# A nanobody interface on a bacterial periplasmic heavy metal sensor

The binder, a 125-residue nanobody, covers a largely helical surface of a bacterial periplasmic heavy metal sensor. All three CDRs and part of the framework lie along one helix, while CDR3 also reaches a second helical stretch. All structures and outcomes described here are computed, and none has been measured.

Target sequence: MQQQRTIGLKPEQRTTITRAIQEFQTKVLDLQWQMQDETQRLTELLDKPAVDQTAALAQIDKLLAVERDVKRAHIGLLIQIKNNLTADQQARLRQVSSP

Starting nanobody: QVQLVESGGGSVQAGGSLRLSCAASGKTDNTIYYGWFRQAPGKEREGVAALNVGSGKTYYADSVKGRFTVSLDNAKNTVYLQMNSLKPEDTALYYCAAWVFSGYVTSYKLQPDYWGQGTQVTVSA

Predicted starting complex, target first:
């Protein structure tokens, strides 16, 4: 958002990008809430005197799936932003950003 | 800035009900998510319920599902937590929290930007 004036965003582009960022941030919050429950379940499994390895590793897989979804959402947002920019806008953004 | 003020806490017997309120004021236009957290003595603070402002979608900790309901009155900028079938283990200091739109995309973990001061809920057997 702070780069809008530097790269010459049109109002339509600004609205689209702002909405995409807001949707990403709320999706990350949704996923973080899911992560809380899955983390608690893993802790309960690991706190037993005799740990069920099959159950614990299955629970790790659930945590990894949430982490994967967060990373995919973040990269997806960056792609959406890039694809909403013209080639000239992308070139200007590279000039004001660290290489 | 957003200010959050909780109210509605108190003492109740097991099986009873309470409704917590969280009045949000200030620059609330950018708020994207509200949450309720609680902290019992000697325990870490835990998330209880949350609401996505844009979609209206709600989330609940497993320990409160079916008993607690979070809701938002947009006209009053007030978030509610209806707590039914209360149990002694629900005894805690309950906090309201808010996340605001930041415009930055470099963080995978988003912490609440604002916290209320908390309201005590005590459930006796």
């Amino acid at each position: 958002m702070q780069q809008q004036r530097t790269i010459g965003l049109k109002p339509e582009q600004r609205t689209t990008i702002t909405r995409a960022i807001q949707e990403f941030q709320t999706k990350v919050l949704d996923l973080q809430w899911q992560m809380q429950d899955e983390t608690q379940r893993l802790t309960e499994l690991l706190d037993k005197p005799a740990v069920d390895q099959t159950a614990a590793l299955a629970q790790i897989d659930k945590l990894l799936a949430v982490e994967r979804d967060v990373k995919r959402a973040h990269i997806g947002l960056l792609i959406q932003i890039k694809n909403n920019l013209t080639a000239d806008q992308q070139a200007r953004l590279r000039q004001v950003s660290s290489p | 800035q957003v200010q959050l003020v909780e109210s509605g806490g108190g003492s109740v017997q097991a099986g009873g009900s309470l409704r917590l309120s969280c009045a949000a004021s200030g620059k609330t236009d950018n708020t994207i998510y509200y949450g309720w957290f609680r902290q019992a003595p000697g325990k870490e603070r835990e998330g209880v319920a949350a609401l996505n402002v844009g979609s209206g979608k709600t989330y609940y900790a497993d320990s409160v599902k079916g008993r607690f309901t979070v809701s938002l009155d947009n006209a009053k900028n007030t978030v509610y937590l209806q707590m039914n079938s209360l149990k002694p283990e629900d005894t805690a200091l309950y906090y309201c929290a808010a996340w605001v739109f930041s415009g930055y995309v470099t963080s995978y973990k988003l912490q609440p930007d604002y916290w209320g001061q908390g309201t005590q809920v005590t459930v006796s057997a």

Numbering is sequential along each chain and follows no antibody scheme. Mutations are always in the binder, and each variant is compared with its parent, the best design so far.

## CDR contacts along the main helix

The first variant combines N52K in CDR2 with G103Y in CDR3. The asparagine grazes target T26 and D30, and the glycine grazes target M1 and I21. Relative to the parent, the pair is predicted to disfavor complex formation. No reliable pose emerges, so crowding by the larger side chains is only a possibility.

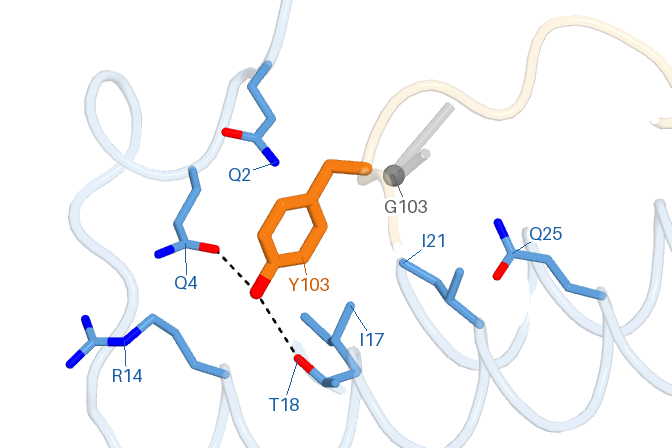
G103Y near target T18, I21 and Q25, with the old side chain gray, the new one orange and target residues blue. The close-ups each come from a single predicted structure, whose polar contacts are dashed; the description keeps to bonds found in a majority of the models.

N52T is next joined by F101Y and Y108F. Binder F101 lies against target T18, I21, Q22 and Q25, while binder Y108 rests on target V70, K71 and H74, hydrogen-bonding to the histidine. In the model, this looks like a step backward. One ring gains a hydroxyl and the other loses one, but the uncertain pose cannot show whether either matters.

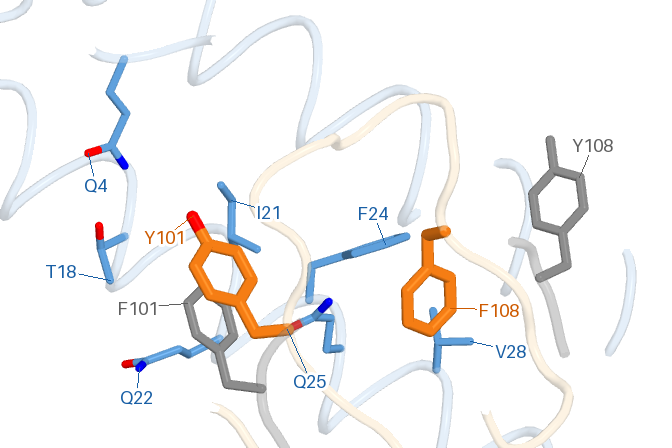
F101Y and Y108F with target I21, Q22, F24 and Q25.

I32M and L110V alter two aliphatic contacts. Binder I32 meets target Q22, T26 and L29; binder L110 covers target Q25, V28 and L29, and its backbone bonds to target Q32. Binding is predicted to be worse. The placement is unresolved, though valine may be too short to fill the leucine's site.

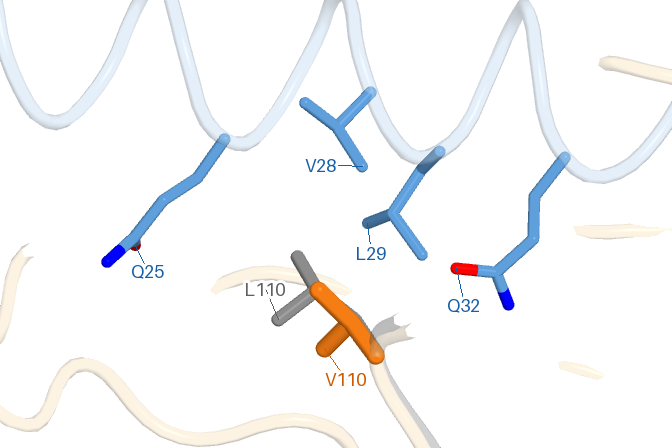
L110V beside target Q25, V28, L29 and Q32.

I32R, A50D and Y108M replace the same isoleucine, an alanine against target W33, and the tyrosine at target H74. Complex formation appears strongly disfavored in the prediction. No dependable pose results, but placing charges on nonpolar contacts could carry a heavy desolvation cost.

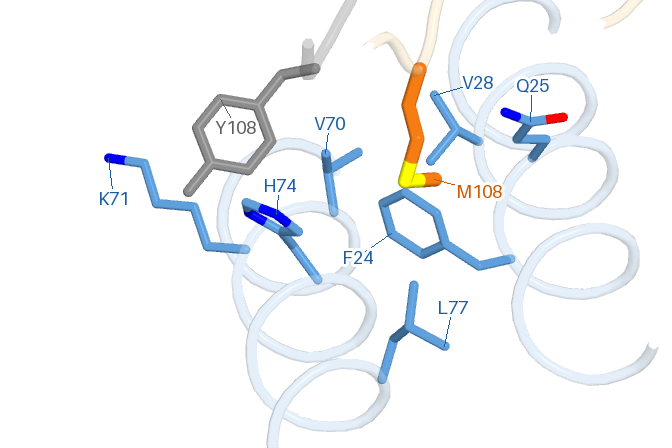
Y108M, laid onto the earlier design's pose, near target V70, K71 and H74.

I32L rearranges the side chain over target Q22, T26 and L29, while Q111E changes a residue with no persistent target contact. The computed result looks like a wash. Leucine meets target Q22 and Q25, and the glutamate makes no lasting contact, consistent with an even trade in packing.

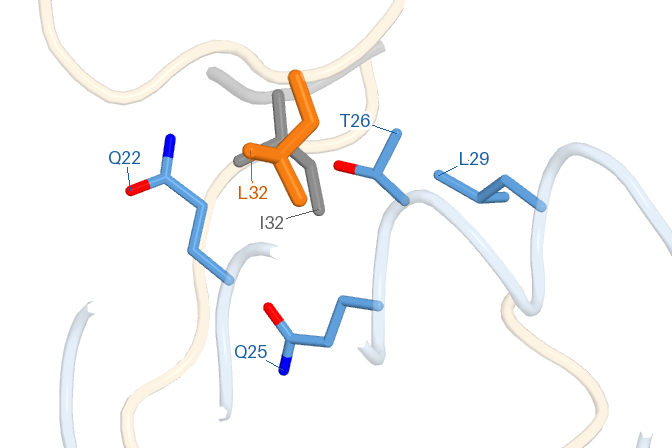
I32L among target Q22, Q25, T26 and L29.

Y33F, N52D and L110F come together. Binder Y33 touches target L29 and hydrogen-bonds to target D30, near the light contact of binder N52; binder L110 covers target V28. The variant is expected to bind worse. Its pose is unsettled, leaving repulsion from target D30 and crowding by the ring at binder position 110 as conjectures.

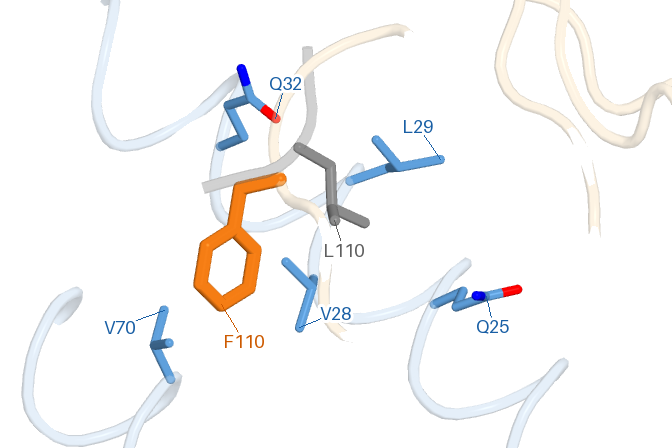
L110F near target V28, L29, Q32 and V70.

Y33W, Y104E and L110S change that tyrosine and leucine again, along with binder Y104, which lies on target Q2 and bonds through its backbone to target Q25. The modelled changes disfavor the complex. No clear arrangement emerges, although serine would plausibly leave nonpolar surface uncovered.

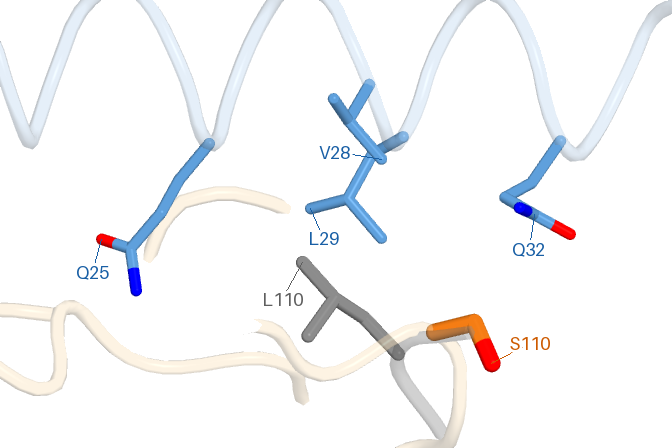
L110S beside target Q25, V28, L29 and Q32.

## The second helical stretch and the D30 region

I32T, Y108N and L110D put polar groups where the parent contacts target L29, V70 and V28, respectively. The prediction is a setback. The binder cannot be placed with confidence, and lost hydrophobic burial is one possible cause.

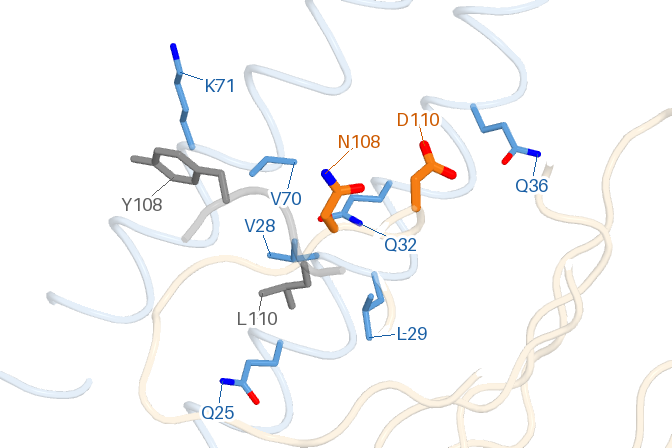
Y108N and L110D, laid onto the earlier design's pose, near target V28, L29, V70 and K71.

N52Q and G103V enlarge the residues skimming target T26 and I21, while Y108I removes the ring at target H74. Predicted binding is about the same. The glutamine reaches target T26, the valine meets target T18, and the isoleucine keeps target V70 and H74 without the hydrogen bond. Binder K57 gains a salt bridge to target D30, so gains may offset losses.

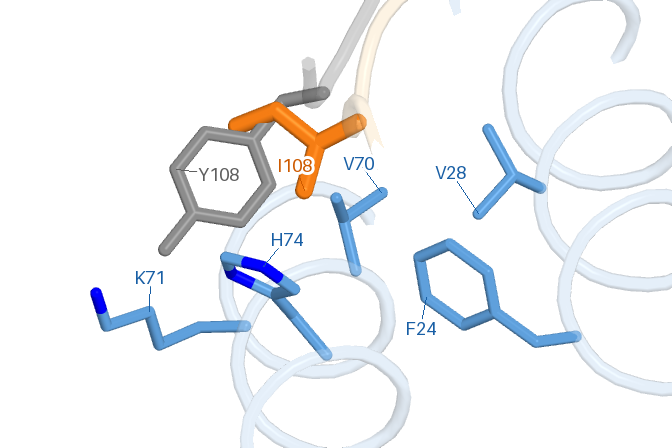
Y108I near target V70, K71 and H74.

S102P replaces a serine that brushes target Q25, and L110D again replaces the leucine over target V28 and L29. The pair is predicted to hinder association. With no trustworthy pose, neither proline's backbone constraint nor the charge on a nonpolar patch can be singled out.

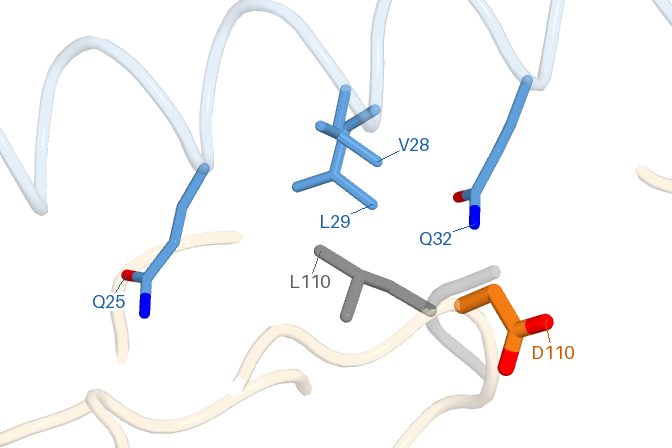
L110D beside target Q25, V28, L29 and Q32.

Y59I accompanies Y108H at target H74. Binder Y59 rests on target D30 and W33 and hydrogen-bonds to the aspartate. The model again suggests a step backward. The geometry is uncertain, but isoleucine cannot supply that side-chain hydrogen bond, which may contribute.

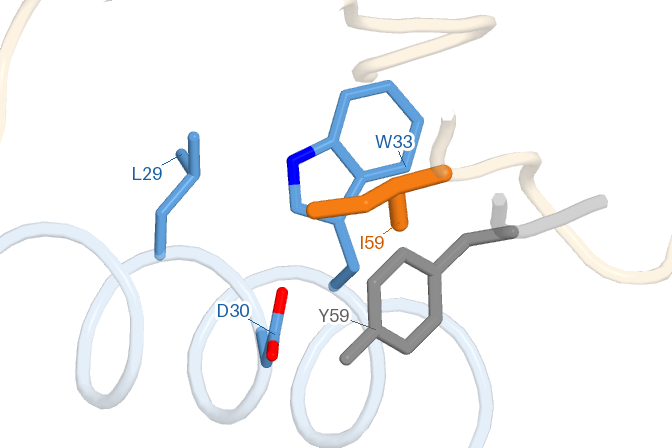
Y59I near target L29, D30 and W33.

## The surface around target Q25 and L29

Y33F, F101H and V105S alter the tyrosine bonded to target D30, the ring spanning target T18 to Q25, and a valine against target I21 and L77. The variant is predicted to bind better and becomes the parent. Binder F33 lies on target L29, D30 and W33, while binder N52 takes up a hydrogen bond to target D30. Binder H101 and the S105 backbone both bond to target Q25. Better pairing of this glutamine may help, though no mutation is isolated; Y33F also appeared in a losing combination.

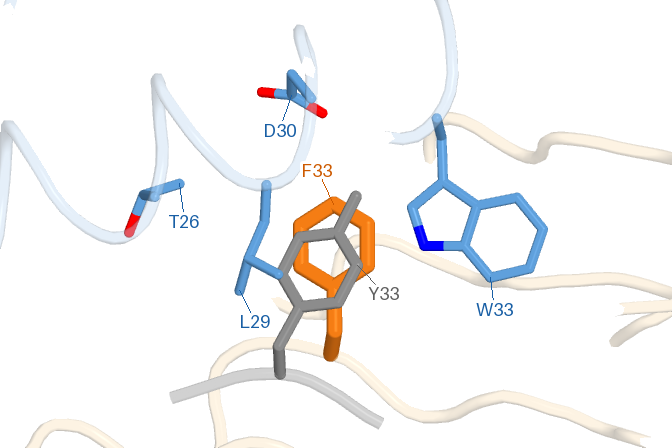
Y33F among target T26, L29, D30 and W33.

W99Y changes a ring lying on target L29 and W33, and G103P replaces the glycine skimming target I21. The pair is predicted to favor complex formation and is carried forward. Tyrosine keeps target L29 and hydrogen-bonds to target W33. Proline touches the target only lightly, but binder H101 and T106 gain packing on target I21, perhaps because the loop is stiffer.

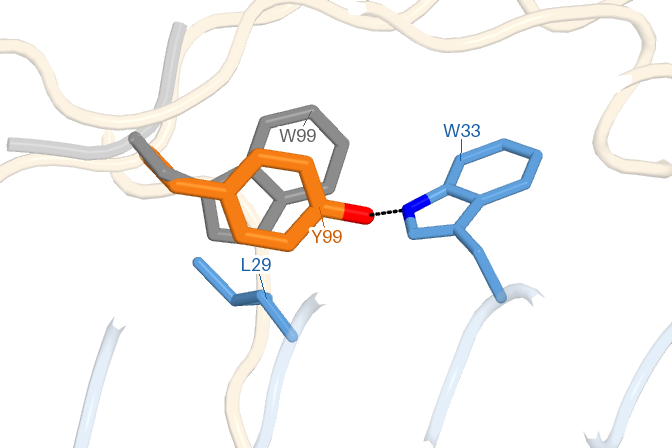
W99Y beside target L29 and W33.

S102L and Y104L replace residues whose backbones now bond to target Q25 and Q2, respectively. The computed outcome is a large step backward. Binder L102 keeps its bond and packs against target Q25, but binder L104 loses target Q2 and only grazes target H74. The pose shifts, pulling binder I32 off target Q25 and L29, which may outweigh a new salt bridge from binder K57 to target D30.

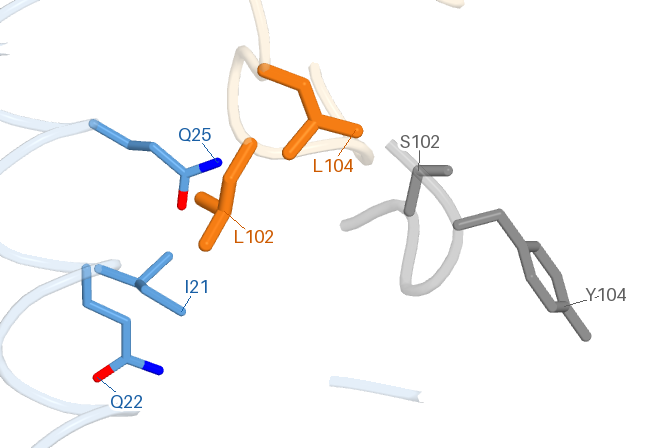
Y104L and S102L near target I21, Q22 and Q25, with the old binder laid onto the new pose.

I32L returns with S102N. Here the isoleucine contacts target Q25 and L29, and the serine backbone bonds to target Q25. Predicted binding improves, and this variant becomes the parent. Leucine adds target Q22, while asparagine preserves the backbone bond. Broader packing may help, but I32L was earlier part of a neutral pair, so the background or S102N could be responsible.

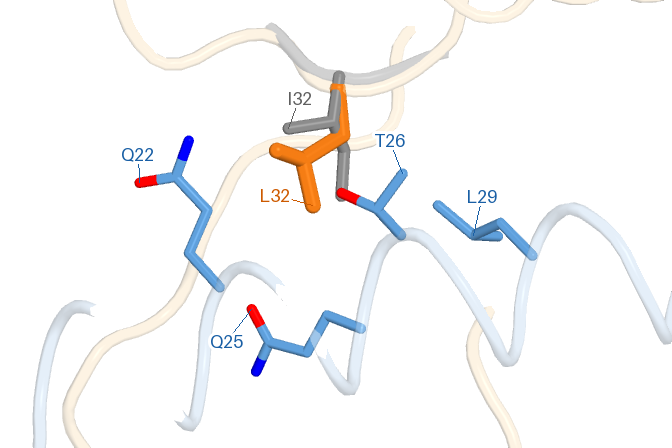
I32L with target Q22, Q25, T26 and L29.

L32V and F33I shrink the CDR1 residues that together span target Q22 to W33. The modelled complex is strongly disfavored. Both new side chains retain only target L29, and binder Y99 loses its hydrogen bond to target W33. These short, β-branched residues probably cover too little of the helix.

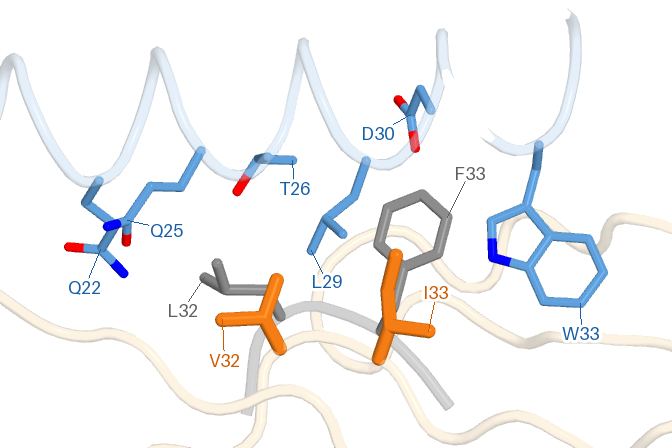
F33I and L32V near target Q22, Q25, L29, D30 and W33.

## The interface as a whole

The best design carries I32L, Y33F, W99Y, F101H, S102N, G103P and V105S. It is predicted to bind far better than the starting nanobody, with moderate confidence in the modelled interface.

Final nanobody: QVQLVESGGGSVQAGGSLRLSCAASGKTDNTLFYGWFRQAPGKEREGVAALNVGSGKTYYADSVKGRFTVSLDNAKNTVYLQMNSLKPEDTALYYCAAYVHNPYSTSYKLQPDYWGQGTQVTVSA

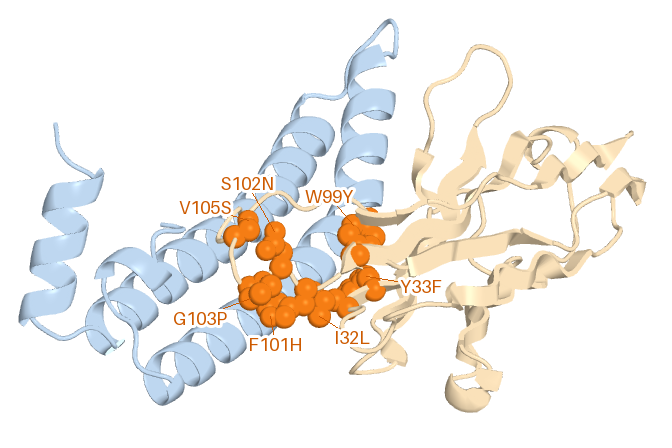
The final complex, with the target pale blue, the binder pale orange and side chains that differ from the start as orange spheres.

The predictions favor broad nonpolar coverage of target L29 and W33, supplied by binder L32, F33 and Y99, with small A50 against the tryptophan. They also favor hydrogen-bond partners for the polar residues nearby: binder H101 and the backbones of N102 and S105 for target Q25, and binder N52 and Y59 for target D30. Proline suits binder position 103 in this setting. Leucine is the safest choice at binder position 110, over target V28, while position 108 appears to accept tyrosine or isoleucine against target V70 and H74.

The predictions argue against charges on nonpolar contacts, shortening binder residues 32 and 33 together, and paired leucines at binder positions 102 and 104. Because every variant combines mutations, these preferences remain inferences about individual positions.